User: The target is an HTH hxlR-type domain-containing protein from bacteria.

Target sequence: MGLPLRKNKVASPPPTCPLTECMSLLKGAWAPNVIWYLGAGPRRFGELRHDIPAISARVLSARLRELEARGVIDRQVLATSPPSVEYALTPLGHELLPAIRALVEVGAKLKKTAKTRRRAPSR

Starting nanobody sequence: QLQLVESGGGLVQAGGSLRLSCTASGSHGPPGWFRQGPGKEREFVAYINWSGKRTYYADSVKGRFTISRDNAKNTLYLQMNSLKSEDTAVYYCAAQDRSRPGKLVWGKGTRVTVSS

In silico complex, binder last:
């Protein structure tokens, strides 16, 4: 005989919950980092590889395709000499920056707290 | 400096249609439409990608609104059909200013009022 489940007092989210939608955009490896670096302006593929040294070309290419398919970034071919290709945040992609900035700020606090615990005097 | 100017707003009866325009002066990234209803936060409406091959719509406007672009006129359009009272808002276009990377520029907006 198991315990009865307690009913949750919060309302069920809608099927297309905004949090679920946002998280599906951010779940790919390095996806938040790509969005973060594009927040400062358009970047070429190689520049993003420099921004995120640990990312492989294959992973970066996959993330860029996924973000483009979702309307978060756009790929632009510029009429420079020679022609160049850049990636830029769309206006919808810019709406993600405050959330990512908040996560970065919290992450910095957590990193600082973890360093303090590691540096606590030994007994 | 990128400037964005919206036009085409006005008063319209429910079920009616309006077409909004956004004309850009300056170099810009991909443009999109947003709106802000009375007492509400600004929300996404529609986006068309740089090539013009992909369009994206908020669920609340799918099937009723159509985004398009005329590159020769550097103008973004929003055709709004089957308007509802909940579509009442100030409509804004937005794009990144390519001469000032990292900055999203907003137009001043055009007011749309849908009367029942």
């Amino acid at each position: 005989m198991g315990l009865p489940l307690r009913k949750n007092k919060v309302a069920s989210p809608p099927p297309t919950c905004p949090l679920t939608e946002c998280m599906s955009l951010l779940k790919g490896a390095w996806a938040p980092n790509v969005i973060w670096y594009l927040g400062a302006g358009p970047r070429r593929f190689g520049e993003l590889r420099h921004d995120i040294p640990a990312i492989s070309a294959r992973v970066l290419s996959a993330r860029l395709r996924e973000l483009e398919a979702r309307g978060v970034i756009d790929r632009q071919v510029l009429a420079t000499s020679p022609p160049s290709v850049e990636y830029a945040l769309t206006p919808l992609g810019h709406e993600l920056l405050p959330a990512i900035r908040a996560l970065v700020e919290v992450g910095a606090k957590l990193k600082k707290t973890a360093k303090t615990r590691r540096r606590a005097p030994s007994r | 400096q990128l400037q964005l100017v919206e036009s085409g707003g006005g008063l319209v009866q429910a079920g009616g249609s309006l077409r909004l325009s956004c004309t850009a002066s300056g170099s810009h990234g991909p443009p999109g439409w947003f709106r802000q209803g009375p007492g509400k936060e600004r929300e996404f409406v529609a986006y068309i990608n740089w090539s013009g091959k992909r369009t994206y719509y908020a669920d609340s406007v799918k099937g009723r609104f159509t985004i398009s672009r005329d590159n020769a006129k550097n103008t973004l359009y929003l055709q709004m059909n089957s308007l509802k009272s909940e579509d009442t808002a100030v409509y804004y276009c937005a794009a990144q200013d390519r001469s000032r990377p990292g900055k999203l520029v907003w137009g001043k907006g055009t007011r749309v009022t849908v009367s029942s």

Every structure and every effect on binding discussed here is computed, not measured. What does the first step, R54N in the binder, do?

Expert: R54N ranks about the same as the starting design, which stays the incumbent, the best design so far. The binder's R54 only grazes the target's E68 and A69, and the shorter asparagine makes no lasting contact. Elsewhere, binder W50 settles against target D74 and binder Q96 against target H94, with no net benefit.

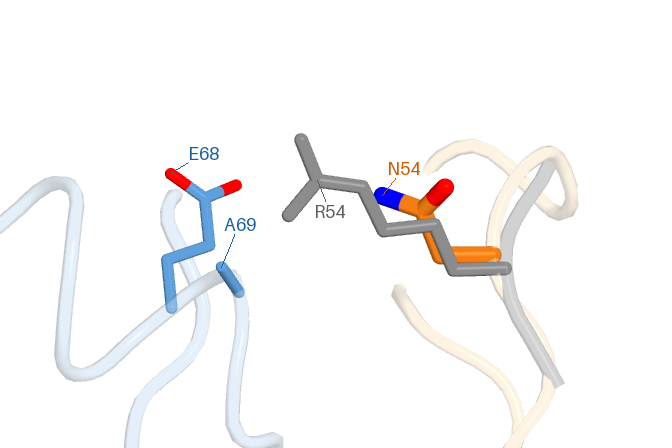
R54N near target E68 and A69, with the old side chain in gray, the new one in orange and target residues in blue. Dashes in these pictures mark polar contacts in a single prediction; some don't hold up in repeat predictions, and the text doesn't count them.

User: What about two swaps together, N49K/G102Y?

Expert: N49K/G102Y leaves predicted binding about level, so neither swap is kept. Binder N49 hardly reaches target D74, whereas lysine forms salt bridges with D74 and E68. Binder G102 has a backbone hydrogen bond to target A40; the tyrosine instead bonds to the backbones of W36 and G39 and lies against W36, G39, A40 and L97. Among other shifts, binder Y56 loses touch with target R70. A busier interface need not rank higher.

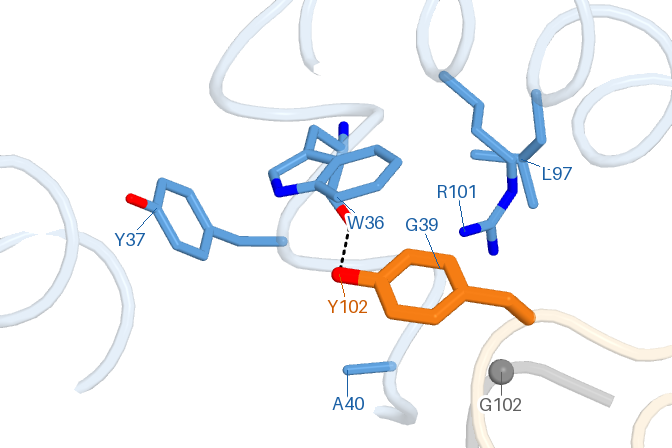
G102Y with target W36, Y37, G39, A40, L97 and R101, the old binder laid onto the new pose.

User: How does G32Y fare?

Expert: G32Y ranks far worse. The binder's G32 sits just within reach of target P91, and with tyrosine there the binder cannot be placed reliably. Glycine has no side chain, so a plausible reading is that the ring has no room.

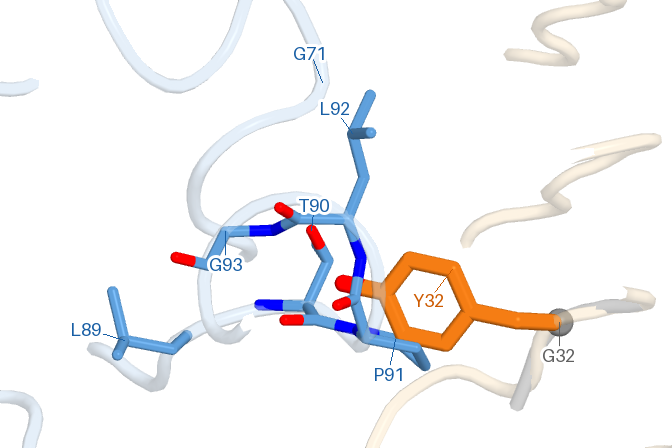
G32Y laid onto the earlier design's pose, near target G71 and L89 through G93.

User: And lysine at that position, G32K?

Expert: G32K is also predicted to bind far worse. Glycine's light contact with target P91 again gives way to an uncertain binding arrangement. A flexible, charged chain does as poorly as an aromatic ring, which suggests that size is the difficulty.

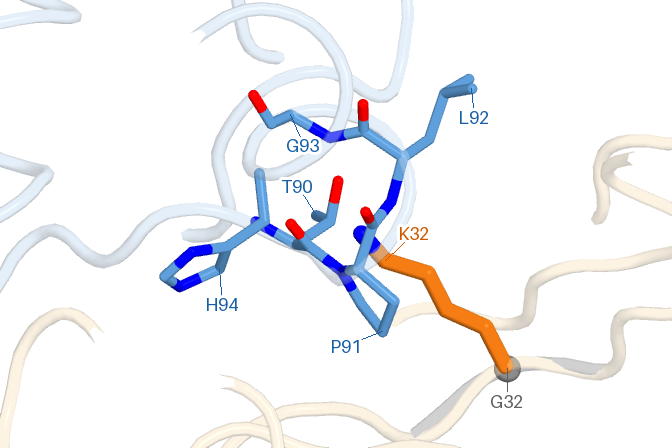
G32K laid onto the earlier design's pose, near target T90 through H94.

User: What happens with G29Y?

Expert: G29Y is predicted to strengthen binding and becomes the incumbent. The binder's glycine only skims target Q76, while tyrosine rests against both Q76, on a strand, and P42, in a loop. The ring probably helps by covering surface that glycine leaves bare. The gain comes even though binder W50 loses its backbone hydrogen bond to target D74.

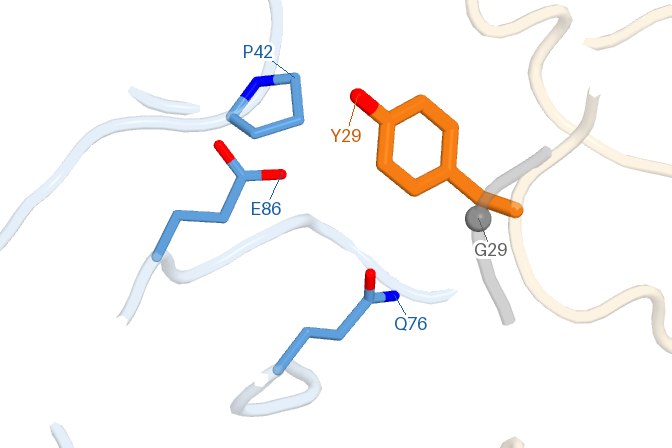
G29Y with target P42, Q76 and E86.

User: With Y29 in place, what does P31M do?

Expert: P31M ranks worse, so the proline stays. Either residue makes only marginal contact with target P91, and binder W50 even regains its backbone bond to target D74. The contacts do not explain the drop, though proline's rigidity may help shape this binder loop.

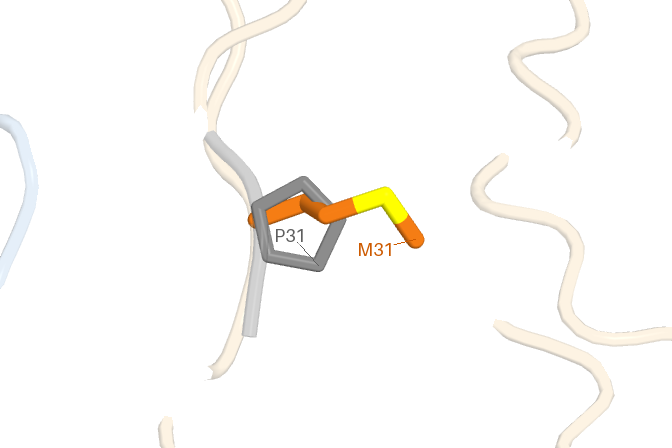
P31M, with no target residue close enough to be drawn.

User: How about Y47H/G102Q?

Expert: Y47H/G102Q is predicted to weaken binding. At binder position 47, histidine keeps tyrosine's hydrogen bond to target D74 and its contact with T90, but no longer reaches P91. At binder position 102, glutamine replaces glycine's faint contacts by leaning on target A40 and making a backbone hydrogen bond with H94. Uncovering P91 may be the cost, but the two swaps cannot be judged separately.

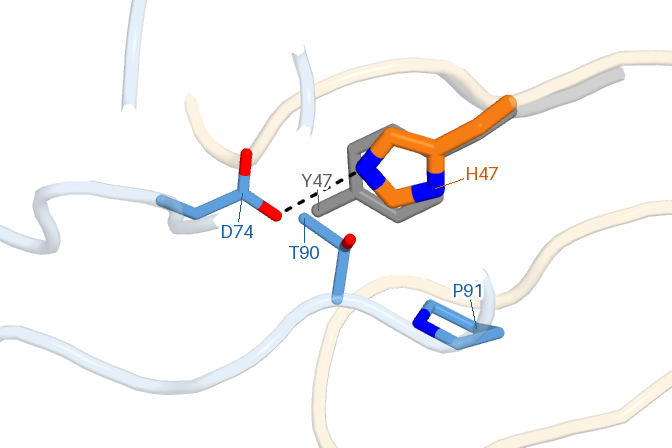
Y47H with target D74, T90 and P91.

User: What comes of R54N/Q96W?

Expert: R54N/Q96W ranks far worse, and no dependable complex emerges. In the incumbent, binder R54 forms a salt bridge with target E68, and binder Q96 hydrogen bonds to the backbone of target L89. R54N alone makes little difference in the starting design, so suspicion falls on the bulky tryptophan. That remains an inference, since R54 lacks the salt bridge in that earlier setting.

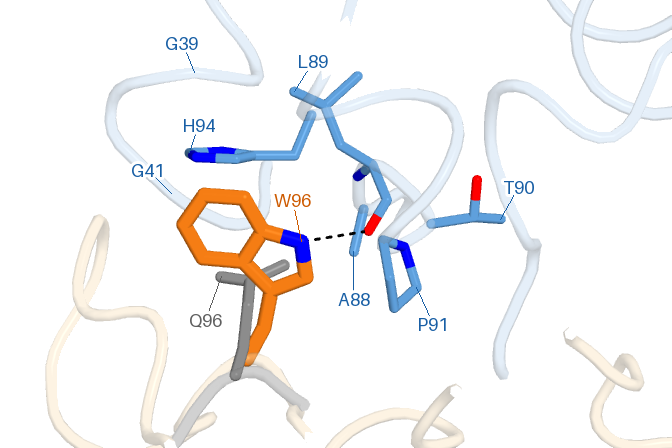
Q96W with target G39, G41, A88 through P91, and H94.

User: And Y47E/Y56W?

Expert: Y47E/Y56W is predicted to bind better, and both swaps join Y29 in the incumbent. At binder position 47, glutamate gives up tyrosine's contacts with target D74 and P91, stays against T90, and hydrogen bonds to T90 and the backbone of L92. A carboxylate suits such a spot at the start of a helix, where backbone NH groups often lack partners.

At binder position 56, tryptophan lies over target R70 and G71 as tyrosine does, but its hydrogen bond moves from the backbone of E68 to that of A69. Binder W50 also recovers its backbone bond to target D74. Either swap, or both, could account for the improvement.

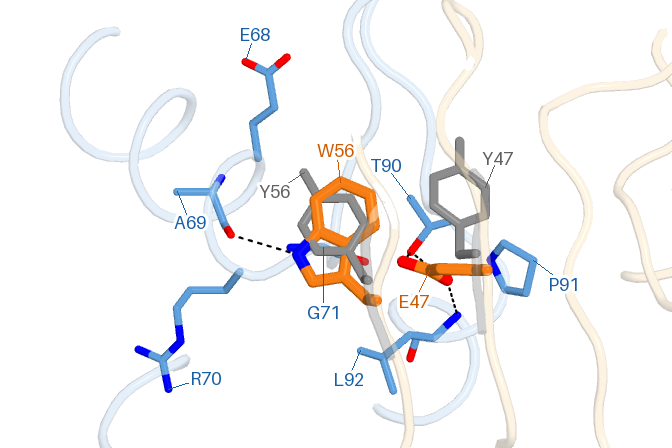
Y47E and Y56W with target E68 through G71 and T90 through L92.

User: What does N49D do to this incumbent?

Expert: With N49D, the design ranks worse. The binder's neutral asparagine sits at the fringe of target D74, and aspartate puts a second negative charge beside it. Repulsion is the likely cause, consistent with the earlier pair of swaps that puts lysine here without an overall penalty.

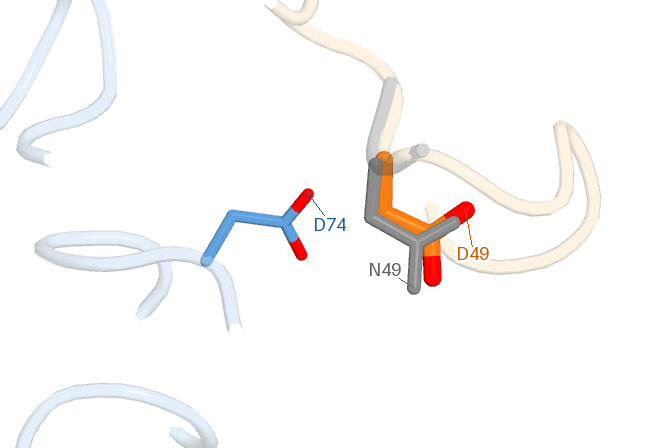
N49D with target D74.

User: How does G102H compare?

Expert: G102H is predicted to bind far worse. Like glycine, histidine only brushes the target's G39, A40 and H94, while binder Q96 loses its hydrogen bond to the backbone of target L89. That loss may contribute. Bulk alone is a poor explanation, because the variant with K49 and Y102 holds level.

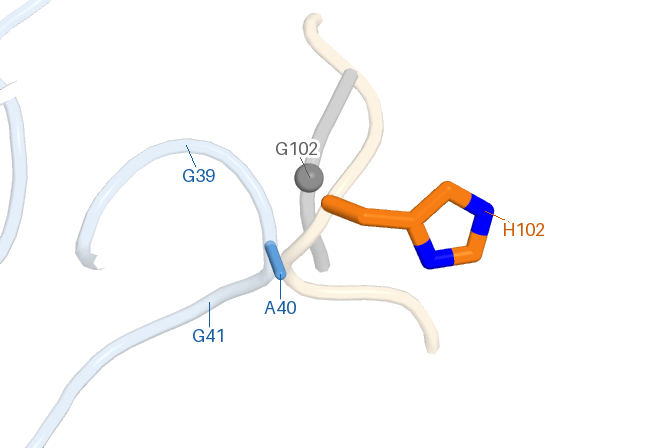
G102H with target G39, A40 and G41.

User: What about W56D?

Expert: W56D ranks far worse, leaving the binder without a well-defined position on the target. Its W56 covers target R70 and G71 and donates a hydrogen bond to the backbone of A69. Aspartate offers neither a broad surface nor a side-chain donor, and its charge may be unwelcome near target E68.

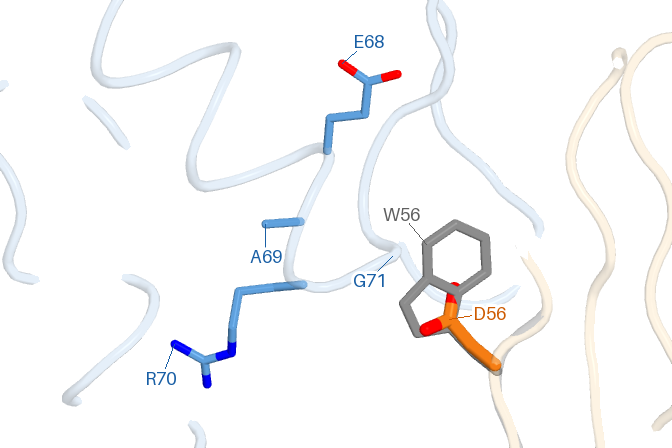
W56D with target E68, A69, R70 and G71.

User: What is the effect of Y29W/P101S?

Expert: Y29W/P101S is predicted to weaken binding greatly. In the incumbent, binder Y29 and P101 both rest on target P42, and Y29 also meets A88. In the variant the binder shifts: tryptophan lies against target D74, Y87, A88 and T90, and serine only grazes G39 and A40. Neither position holds P42 any longer, which may matter, though the blame cannot be assigned to one swap.

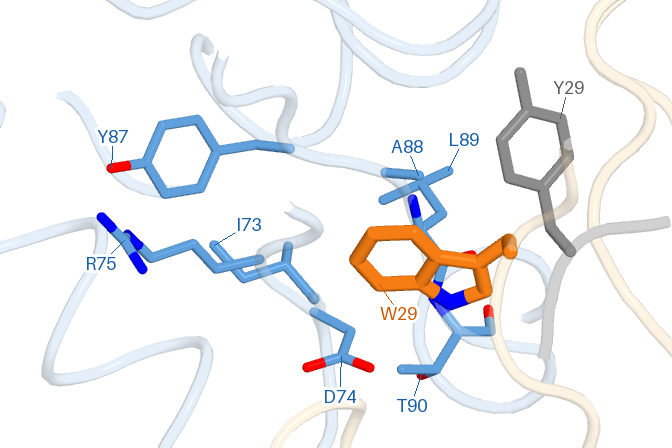
Y29W with target I73 through R75 and Y87 through T90.

User: And Y29N on its own?

Expert: Y29N ranks far worse. The tyrosine's close fit against target P42 and A88 dwindles to glancing contacts, and binder Q96 loses its bond to the backbone of target L89. A new salt bridge between binder R42 and target E95 does not make up the difference. Together with G29Y, this suggests that position 29 benefits from a ring large enough to reach the target's P42.

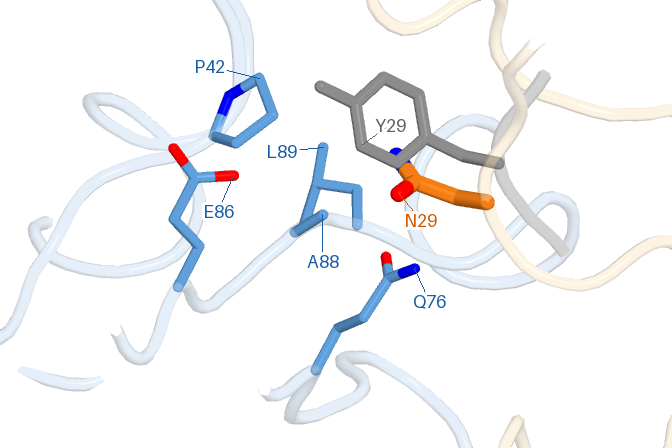
Y29N with target P42, Q76, E86, A88 and L89.

User: Where does R54A land?

Expert: R54A ranks about even with the incumbent, which keeps its arginine. That side chain only skirts target E68 and A69, and alanine has no consistent partner. As with R54N, the long, charged chain appears dispensable.

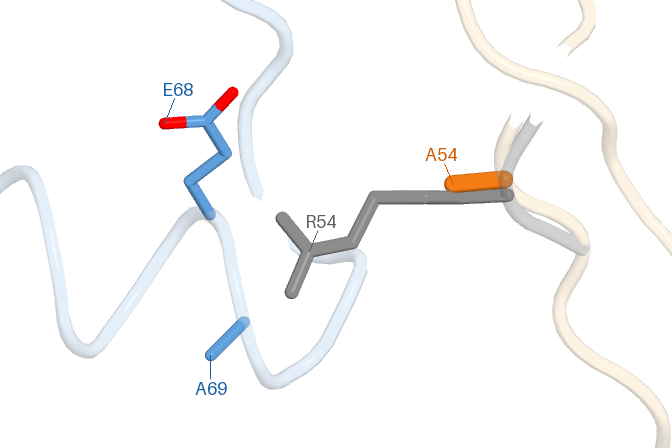
R54A near target E68 and A69.

User: What happens with P101I/L104I?

Expert: P101I/L104I is predicted to bind far worse. Binder residue 101 moves from target P42 to G41, and binder residue 104 keeps target H94 but loses P91. Binder Q96 also stops leaning on H94, although binder E47 and W56 gain some contact. Both swaps keep the side chains nonpolar, so shape probably matters, whether in leucine's reach, proline's ring or both.

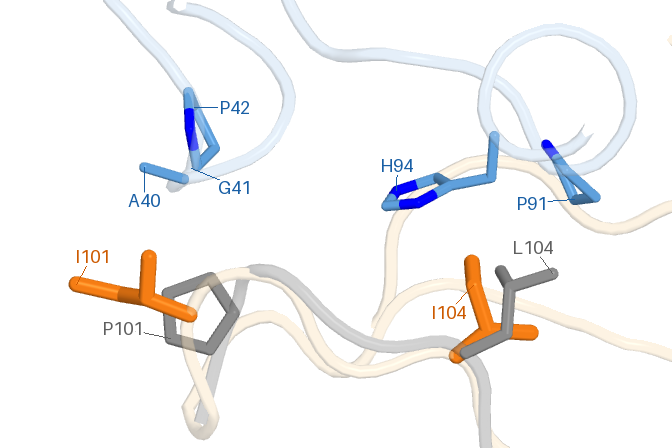
P101I and L104I with target A40, G41, P42, P91 and H94.

User: How does R54P do?

Expert: R54P ranks far worse, with no trustworthy placement of the binder. Losing arginine's slight contact with target E68 and A69 is unlikely to be the reason, since asparagine and alanine are tolerated. Proline restricts the backbone and removes its NH, so it may distort the binder loop running from W50 to W56.

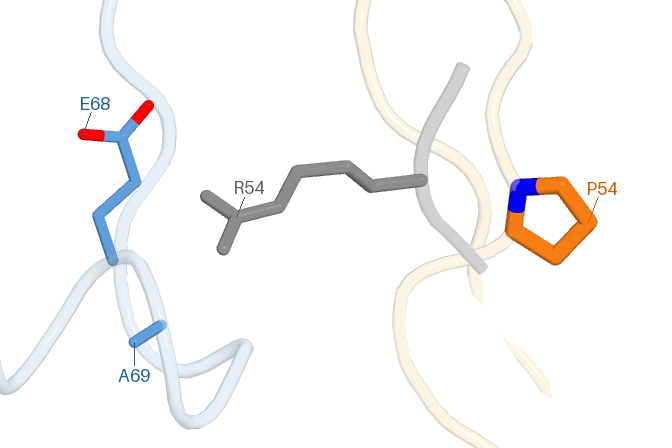
R54P laid onto the earlier design's pose, near target E68 and A69.

User: What about W50R?

Expert: W50R ranks better and is carried into the incumbent. Arginine lies against target Q76 as tryptophan does, while the backbone hydrogen bond to target D74 disappears, so the contacts do not account for the gain. A positive charge might suit the neighborhood of the target's acidic D74 and E86, but R50 shows no salt bridge.

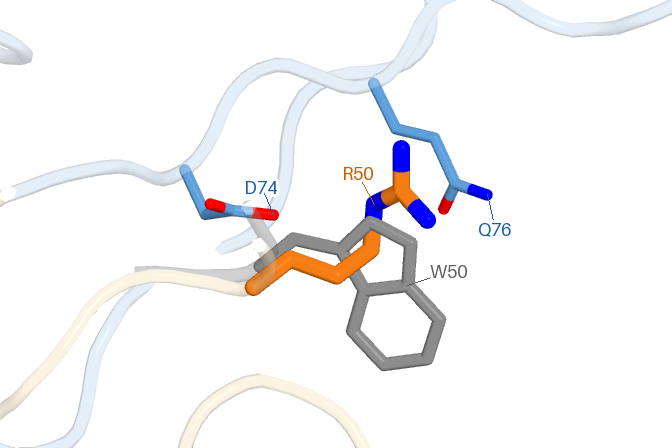
W50R with target D74 and Q76.

User: And G32Y/W56D?

Expert: G32Y/W56D is predicted to bind far worse and yields no credible complex, as is true of each swap alone. The pair probably crowds the space near target P91 while removing the tryptophan's hold on target A69, R70 and G71. Neither swap rescues the other.

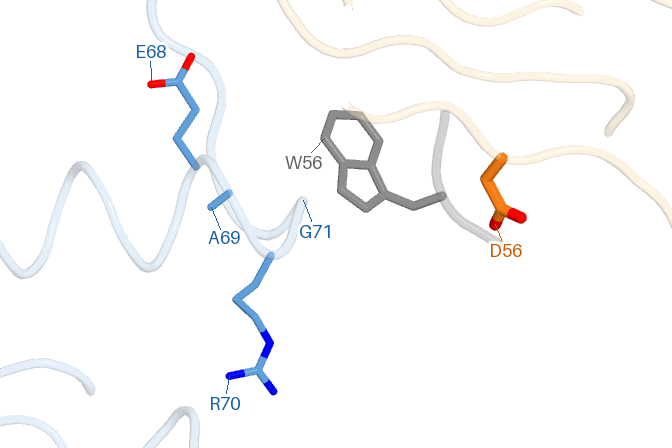
W56D beside target E68 through G71.

User: Which design ranks best overall?

Expert: The incumbent carrying G29Y/Y47E/W50R/Y56W does. It ranks far better than the start, and its interface is predicted with confidence.

Final sequence: QLQLVESGGGLVQAGGSLRLSCTASGSHYPPGWFRQGPGKEREFVAEINRSGKRTWYADSVKGRFTISRDNAKNTLYLQMNSLKSEDTAVYYCAAQDRSRPGKLVWGKGTRVTVSS

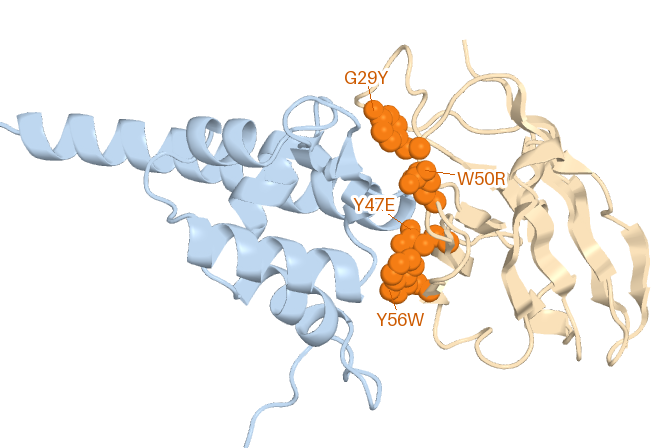
The whole final complex, with the target in pale blue, the binder in pale orange and the side chains that differ from the start as orange spheres.

User: What does this target want from a binder?

Expert: The predictions favor nonpolar cover over the target helix beginning at P91, with polar partners around it. Binder F34 and L104 meet target P91, and binder F44 meets L92. Binder E47 hydrogen bonds to target T90 and the L92 backbone, binder Q96 bonds to target H94 and the L89 backbone, and binder R42 pairs with target E95. The roles of F34, F44 and R42 rest on modelled contacts alone.

Beyond that helix, they favor tyrosine at binder position 29, alongside P101, against target P42, and an aromatic hydrogen bond donor at position 56 over target R70 and G71. Arginine outranks tryptophan at position 50, where it joins binder R98 at target Q76.

In the binder, they argue against large side chains at 32, aspartate at 49 or 56, asparagine at 29, methionine at 31 and histidine at 102. Paired swaps also suggest caution in replacing Q96, P101 or L104. Position 54 accepts arginine, asparagine or alanine about equally, but proline there is predicted to weaken binding severely.